# Nanobody mutations against lipoprotein cytochrome c

The target is lipoprotein cytochrome c (1 heme-binding site) from Desulfuromonadia.

Target sequence: MRGLAPVAACMALALAAGCSGGSGAGGGELFATHCAGCHPQGGNTVHPEKTLARARREANGIRTVRDVAAYIRNPGPGMPAFGEAMIPPADALKIGEYVVASFP

Starting nanobody, numbered sequentially: QVQLQESGGGLVQAGSSLRLACAATGSSNRILHMGWYRQAPGKQRGMVAIIFVTGMTNYADSVKGRFTISRDNAKNTVYLQMNSLKPEDTATYYCHAILIIRAGGAVTTPQYWGQGTQVTVSS

Structure prediction before any mutation:
Amino acid sequence: MRGLAPVAACMALALAAGCSGGSGAGGGELFATHCAGCHPQGGNTVHPEKTLARARREANGIRTVRDVAAYIRNPGPGMPAFGEAMIPPADALKIGEYVVASFP
Amino acid sequence: QVQLQESGGGLVQAGSSLRLACAATGSSNRILHMGWYRQAPGKQRGMVAIIFVTGMTNYADSVKGRFTISRDNAKNTVYLQMNSLKPEDTATYYCHAILIIRAGGAVTTPQYWGQGTQVTVSS
Repeated sequence: MRGLAPVAACMALALAAGCSGGSGAGGGELFATHCAGCHPQGGNTVHPEKTLARARREANGIRTVRDVAAYIRNPGPGMPAFGEAMIPPADALKIGEYVVASFP
Repeated sequence: QVQLQESGGGLVQAGSSLRLACAATGSSNRILHMGWYRQAPGKQRGMVAIIFVTGMTNYADSVKGRFTISRDNAKNTVYLQMNSLKPEDTATYYCHAILIIRAGGAVTTPQYWGQGTQVTVSS
């Protein structure tokens, strides 16, 4: 039961080699780093009425995890576009999962 | 916990410059983002400028090209250089900080506010 240094490190390296998109950070940390400056607590500092609350984001056509991930690539005025170099596709999906789960 | 102390406000004529400073104390090593908001009488508090932990900045359209946010991490201080001031810039300016807190598997980003400093721009 002393699963010290299991060869999980080798498995993690293999996964990283096969999936070059993700950072390994969780959706909460990714949201904190990239989004929370303008979306503190799910609000919106630029357009206060366009919050991340479910009713508000769905009114703008943003319902699903994939909708969130797509929106950050080509957002409306006042929000910077996040290219794949800054937020890889796997991380964008993690952000989407966080948004949908945290602001129902 | 973080405490934010603004300084540098005052009364100036239109066209003048001011530099605001906000010093953070306490758990300041957890600060991700810092920024400036402002509130004029009868208006809602609005974002002026934000500087992210990544170094990215964002500005309200009304201040772009005139205001510059910067950050001195060694002093845990954020600055707002305000040039070409207009009467419409008259407001109480509030320092704002967002921290990251990790507890178990959860991440939260609480907000902290300074008490505000008055900027008054006369025509």

All structures and binding effects here are computed and would need experiments to confirm them.

## Candidate 1: T54->S/I98->Y

Binder T54 in CDR2 grazes target T33, while I98 in CDR3 rests on target G37 and P40. Against the starting design, predicted binding is far worse, and the pair is dropped. No reliable pose emerges. A tyrosine ring may be too large for the space beside target P40.

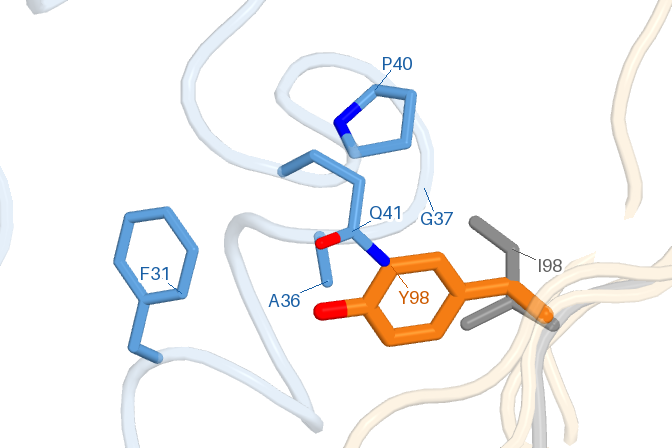
I98->Y overlaid on the earlier pose near target G37 and P40, with the old side chain gray, the new one orange and target residues blue. Only one of the repeated predictions is pictured each time, with dashes for its possible hydrogen bonds; the text counts only contacts that most of the models share.

## Candidate 2: R102->K/T109->I

In CDR3, R102 forms a salt bridge with target E29, and T109 touches target A32 and A36 while its backbone hydrogen-bonds to Q41. With these mutations, the binder is expected to bind about as tightly, so the starting design stays. Lysine preserves the positive charge and the salt bridge. I109 retains only target A32, but new contacts from binder H33 and I100 may compensate.

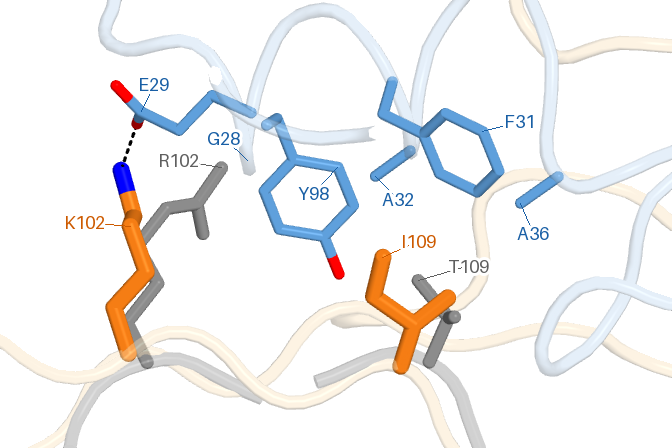
T109->I and R102->K beside target E29, A32 and A36.

## Candidate 3: I50->R/I100->L

I50 in CDR2 lies against target G37 and C38, and I100 in CDR3 against target A32. This pair is predicted to worsen binding sharply and is set aside. The binder cannot be placed with confidence, perhaps because a long, charged arginine fits poorly where a compact nonpolar residue sat.

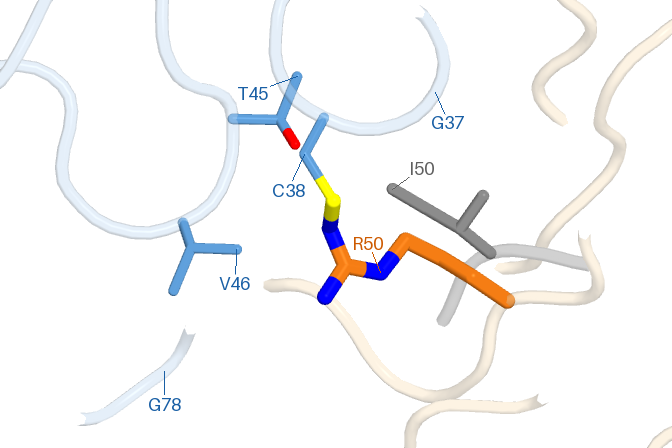
I50->R near target G37, C38 and V46.

## Candidate 4: F52->N/Q111->T

F52 in CDR2 covers target H34, G37 and C38, and Q111 in CDR3 meets target P40. The variant looks like a far worse binder than the starting design in the prediction and is discarded. Its pose is uncertain. Both side chains shrink, and losing the phenyl ring plausibly removes useful nonpolar surface.

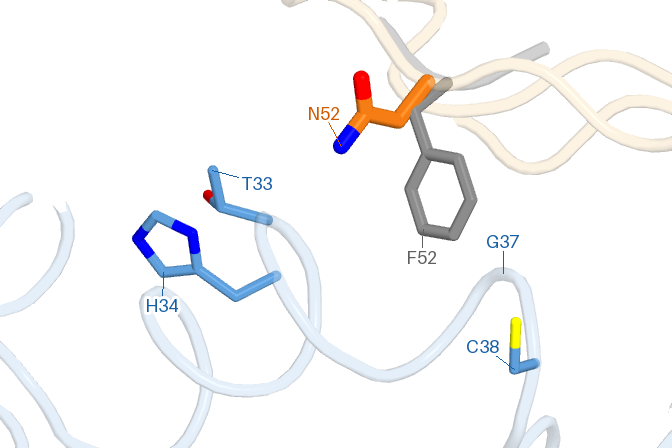
F52->N facing target H34, G37 and C38.

## Candidate 5: N58->Y/P110->D

N58 in CDR2 only brushes target C38, V46 and G78, as P110 in CDR3 does target Q41. The variant is a keeper: predicted to bind better, it becomes the best design so far.

Y58 hydrogen-bonds to the backbone of target G78 and M79 and lies against G78 and P80, while D110 hydrogen-bonds to target Q41. Framework Y37 gains a hydrogen bond to target T45, although binder M47 and I50 lose packing. Tyrosine probably offers reach that asparagine lacks, but either mutation could supply the gain.

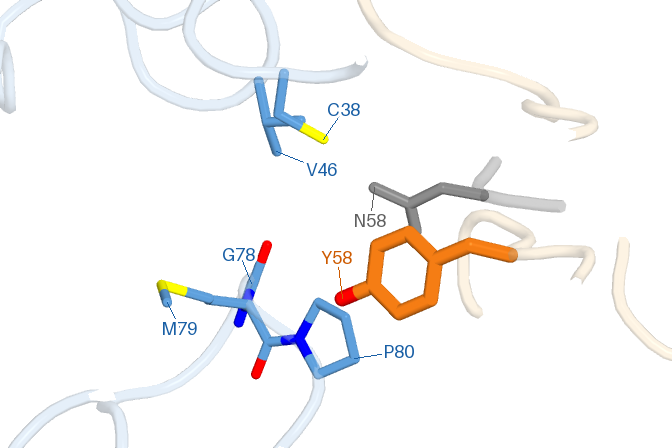
N58->Y beside target G78, M79 and P80.

## Candidate 6: I50->L/Y58->W

Binder I50 now just skims target G37 and C38, while Y58 engages target G78, M79 and P80. Compared with the best design so far, computed binding is about equivalent, and neither mutation is adopted. L50 remains marginal. W58 keeps target P80 but loses the hydrogen bonds, suggesting that a ring against this proline matters more than the hydroxyl.

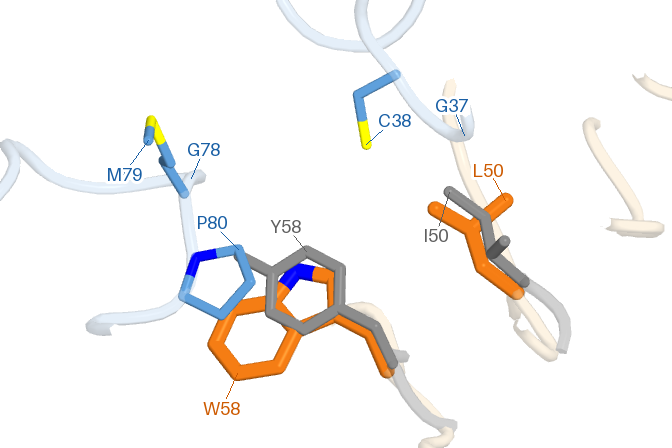
Y58->W and I50->L near target C38, G78 and P80.

## Candidate 7: H33->W/V107->H

H33 in CDR1 hydrogen-bonds to the backbone of target A32 and T33 and touches T33 and G37. V107 in CDR3 contacts target G28 and E29, and its backbone bonds to target Y98. With both replaced, the binder is expected to bind far less tightly, so the pair is dropped.

W33 adds contact with target H34 but loses the T33 bond, and H107 keeps only target E29. The larger rings may unsettle the fit along this helix.

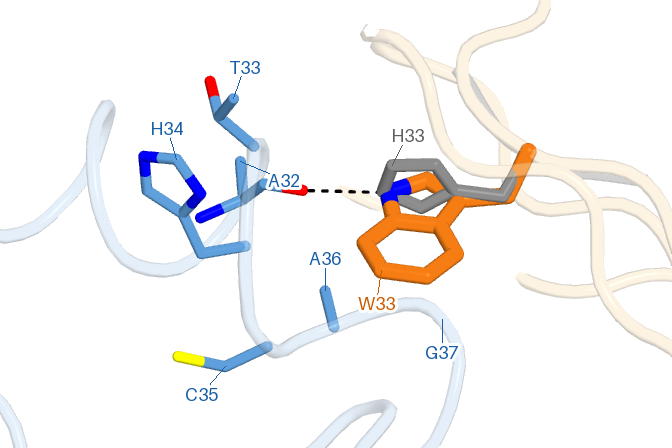
H33->W alongside target A32, T33, H34 and G37.

## Candidate 8: I98->L/Q111->D

Binder I98 sits on target A36 and P40, and binder Q111 shares that proline. These mutations greatly weaken modelled binding and are not kept. There is no dependable pose to inspect. Leucine branches farther from the backbone and aspartate is shorter than glutamine, so either could spoil the fit around target P40.

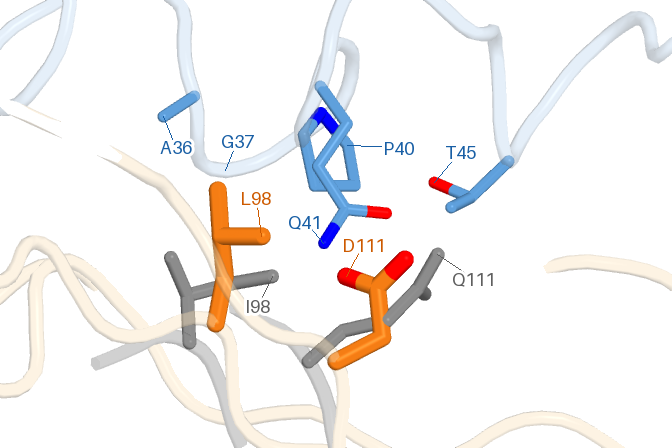
I98->L and Q111->D overlaid on the earlier pose near target A36 and P40.

## Candidate 9: Y58->N/T109->R

Binder Y58 holds the target's G78 to P80 stretch, and binder T109 contacts target A32, A36 and Q41. The variant looks like a much weaker binder in the model and is rejected. No convincing complex forms. Returning to asparagine presumably gives up the ring's contacts, but the starting design had a pose with N58, so arginine is also suspect.

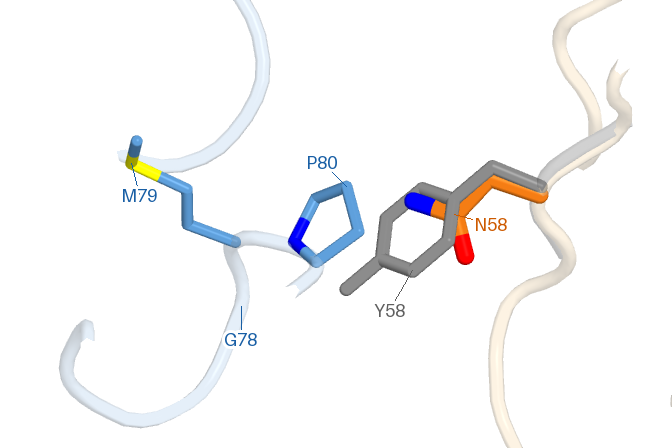
Y58->N overlaid on the earlier pose beside target G78, M79 and P80.

## Candidate 10: T109->V/D110->G

In CDR3, T109 touches target A32 and A36, and both its backbone and D110 hydrogen-bond to target Q41. This variant is one to drop, with far worse predicted binding. Its placement is unresolved. Valine nearly matches threonine in shape, so lost polar groups or a loop loosened by glycine are plausible causes.

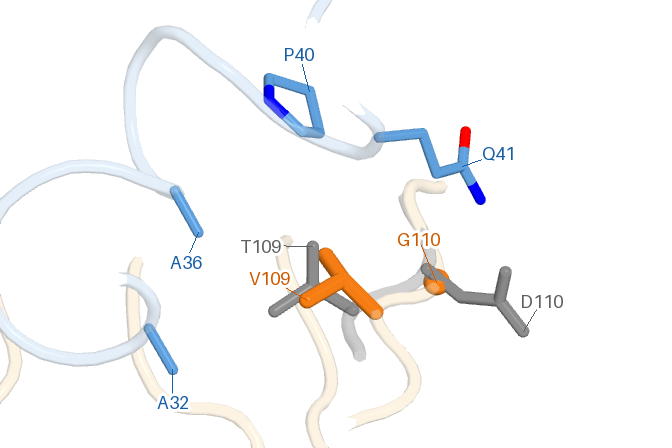
T109->V and D110->G near target A32, A36 and Q41.

## Candidate 11: I98->F/T109->Y

Binder I98 contacts target A36 and P40, next to where binder T109 meets target A32, A36 and Q41. Relative to the best design so far, computed binding is far worse, and the pair is discarded. No trustworthy pose results. Two aromatic rings probably crowd the place where CDR3 approaches target A36.

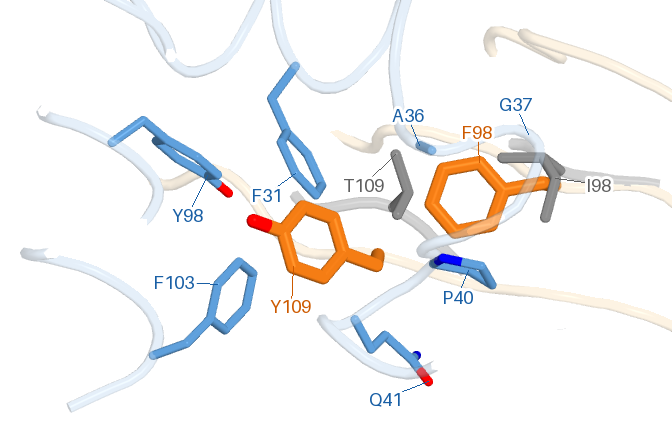
T109->Y and I98->F overlaid on the earlier pose around target A36, P40 and Q41.

## Candidate 12: F52->L/T109->R

Binder F52 rests on target G37, and binder T109 lies by target A32, A36 and Q41. With these mutations, binding is expected to be much weaker, so neither is retained. The model finds no clear pose. A second loss with R109 suggests that its length or charge is unwelcome, though the missing ring at 52 could also matter.

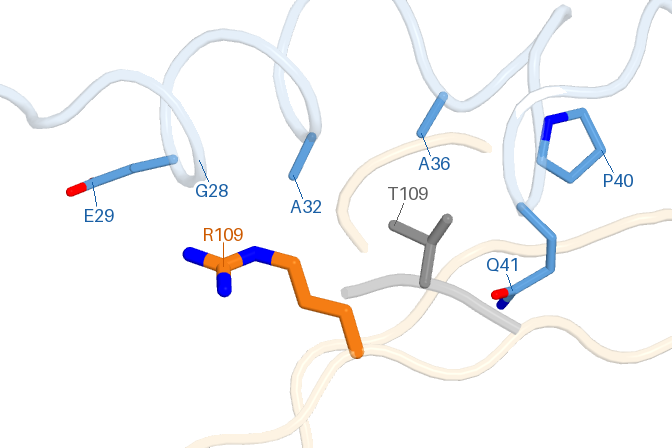
T109->R near target A32, A36 and Q41.

## Candidate 13: Y58->R/I98->L

Binder Y58 bonds to target G78 and M79 and covers P80, while binder I98 touches target A36 and P40. The combination is predicted to harm binding severely and is dropped. Its contacts cannot be assigned reliably. Arginine may substitute poorly for an aromatic ring, and L98 also appeared in candidate 8, so both are suspect.

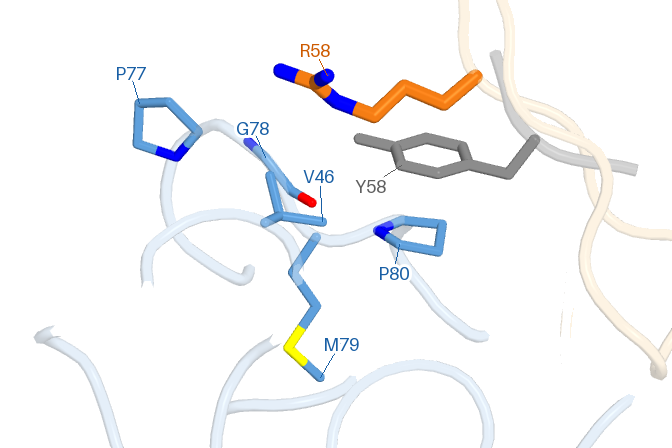
Y58->R beside target G78, M79 and P80.

## Candidate 14: L32->F/H33->G

In CDR1, L32 touches target A32, and H33 bonds to the backbone of target A32 and T33 while reaching G37. The variant looks like a far poorer binder in the prediction and is set aside. It has no well-defined pose. Glycine removes the imidazole that lay along the helix, which a larger neighbor probably cannot replace.

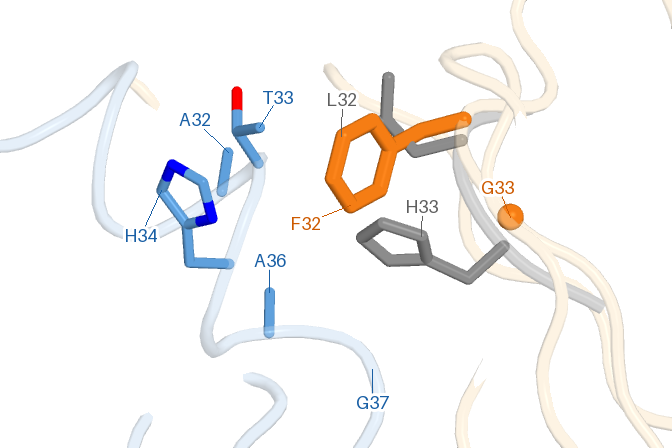
L32->F and H33->G alongside target A32, T33 and G37.

## Candidate 15: I98->V/Q111->E

Binder I98 lies on target A36 and P40, and binder Q111 also meets P40. The variant is kept: it is predicted to bind better and becomes the best design so far.

V98 and E111 retain the same partners. Binder T109 gains a hydrogen bond to the backbone of target Q41, while binder H33 loses its bond to target T33. These contacts do not clearly explain the gain. Valine may ease crowding while keeping isoleucine's beta branching, and glutamate preserves glutamine's length.

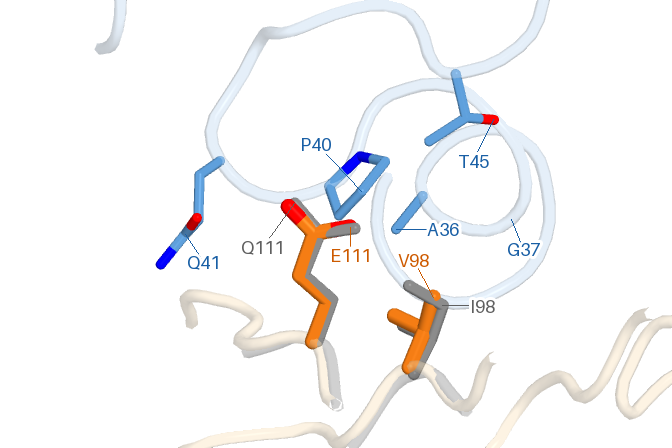
I98->V and Q111->E around target A36, P40 and Q41.

## Candidate 16: R102->Y/T109->L

Binder R102 pairs with target E29, and binder T109 touches target A32 and A36 and bonds to the Q41 backbone. Against the best design so far, modelled binding is far worse, and the pair is rejected. No credible pose is found. Tyrosine cannot form the salt bridge and leucine lacks a hydroxyl, so either may contribute.

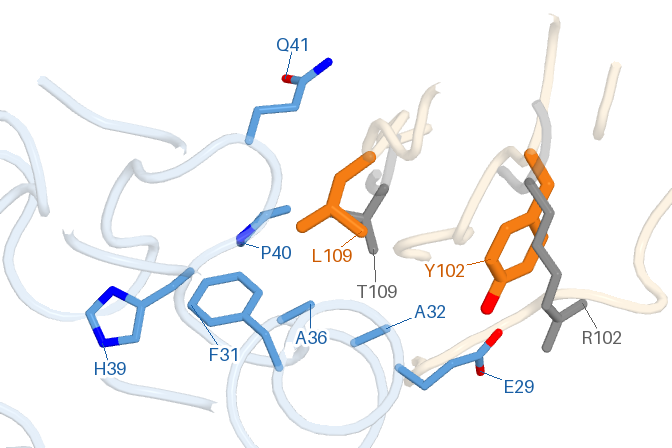
T109->L and R102->Y overlaid on the earlier pose near target E29, A36 and Q41.

## Candidate 17: I31->D/M56->L

I31 in CDR1 has no persistent target contact, while M56 in CDR2 touches target F82 and M86. With these mutations, the binder is expected to bind more tightly, making it the best design so far.

L56 keeps both partners and adds target P80. Binder F52 shifts from target G37 to P80, and binder L32 leaves target A32. Leucine may help gather a nonpolar cluster around the proline. D31 has no lasting contact either, but an indirect contribution remains possible.

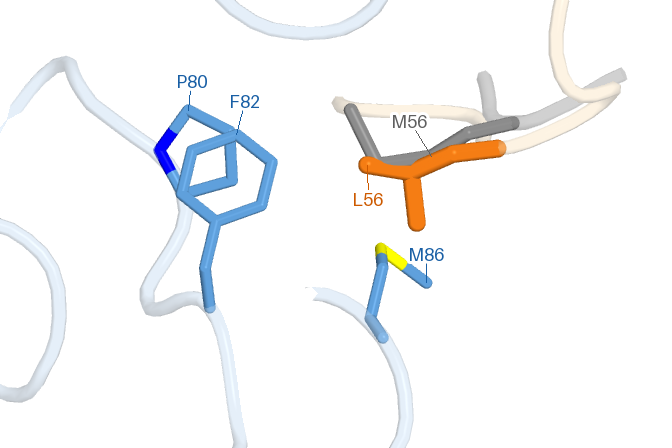
M56->L beside target P80, F82 and M86.

## Candidate 18: Y58->S/E111->Y

Binder Y58 covers target G78, M79 and P80 and bonds to the backbone there, while binder E111 touches target P40. This pair greatly reduces predicted binding and is not adopted. S58 scarcely reaches target P80, and binder F52 and L56 lose it too. Y111 adds target Q41, apparently too little to offset the disrupted cluster.

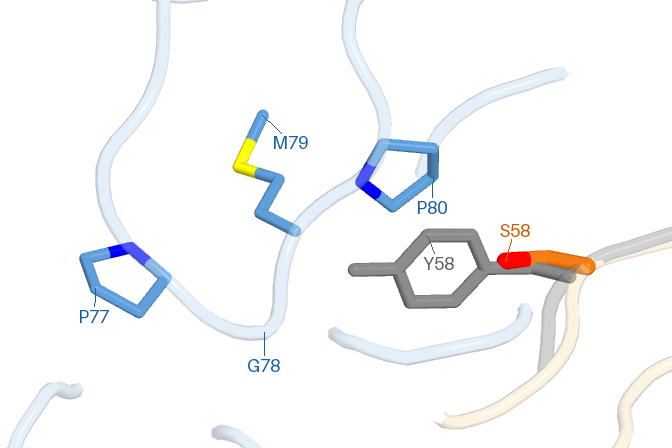
Y58->S near target G78, M79 and P80.

## Candidate 19: I100->F/E111->D

In CDR3, I100 rests on target A32 and E111 on target P40. The variant looks like a much worse binder in the model and is dropped. Both contacts survive, and F100 adds target T33, yet binder F52 and L56 lose target P80 and binder V53 loses T33. The mutations may shift the nanobody at the expense of CDR2.

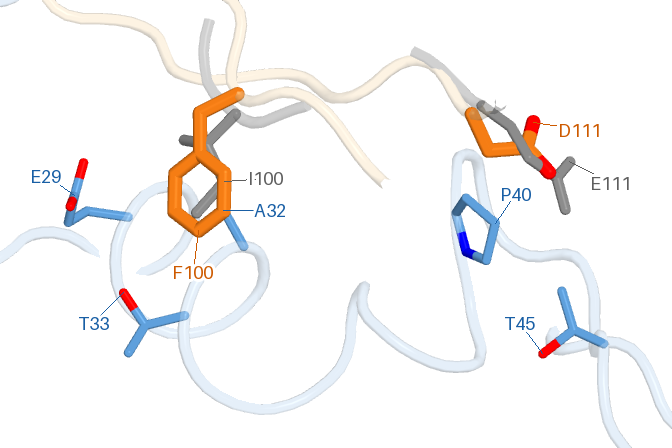
I100->F and E111->D near target A32, T33 and P40, with the old binder overlaid on the new pose.

## The final design

The overall best is candidate 17, predicted to bind far better than the starting design, with a confidently modelled interface. It carries I31->D/M56->L/N58->Y/I98->V/P110->D/Q111->E.

Final sequence: QVQLQESGGGLVQAGSSLRLACAATGSSNRDLHMGWYRQAPGKQRGMVAIIFVTGLTYYADSVKGRFTISRDNAKNTVYLQMNSLKPEDTATYYCHAVLIIRAGGAVTTDEYWGQGTQVTVSS

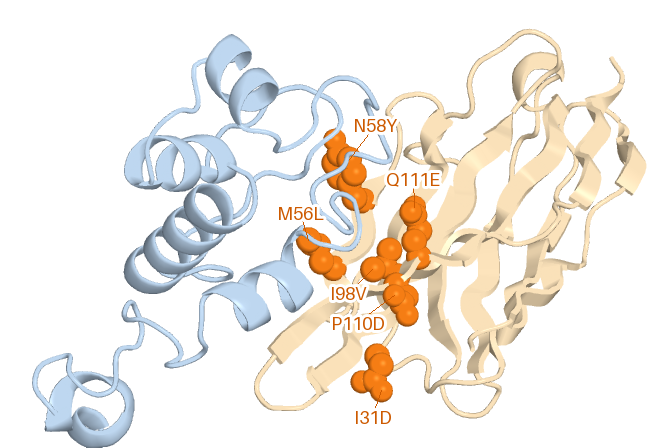
The final complex, with the target pale blue, the binder pale orange and side chains that differ from the start as orange spheres.

## What this target wants from a binder

Mutations came in pairs, so single-position preferences are inferences. Around target P80, the predictions favor a nonpolar CDR2 cluster: F52, L56 reaching toward target F82 and M86, and an aromatic ring at 58, where tyrosine also bonds to the target backbone.

Along the target helix, they favor binder H33 bonding to the backbone of A32, aliphatic I100 against that alanine, and a positive charge at 102 facing target E29. Near target P40 and Q41, they favor a small beta-branched residue at binder position 98, together with T109, D110 and a side chain of glutamate's length at 111. Framework Y37 adds a hydrogen bond to target T45.

The predictions argue against leucine or aromatics at binder position 98, arginine at 50 or 109, greater bulk at 100, replacing H33, and removing the rings at 52 or 58. At 109, only isoleucine appears in a tolerated replacement. Extra contacts elsewhere do not appear to repay a looser hold on target P80.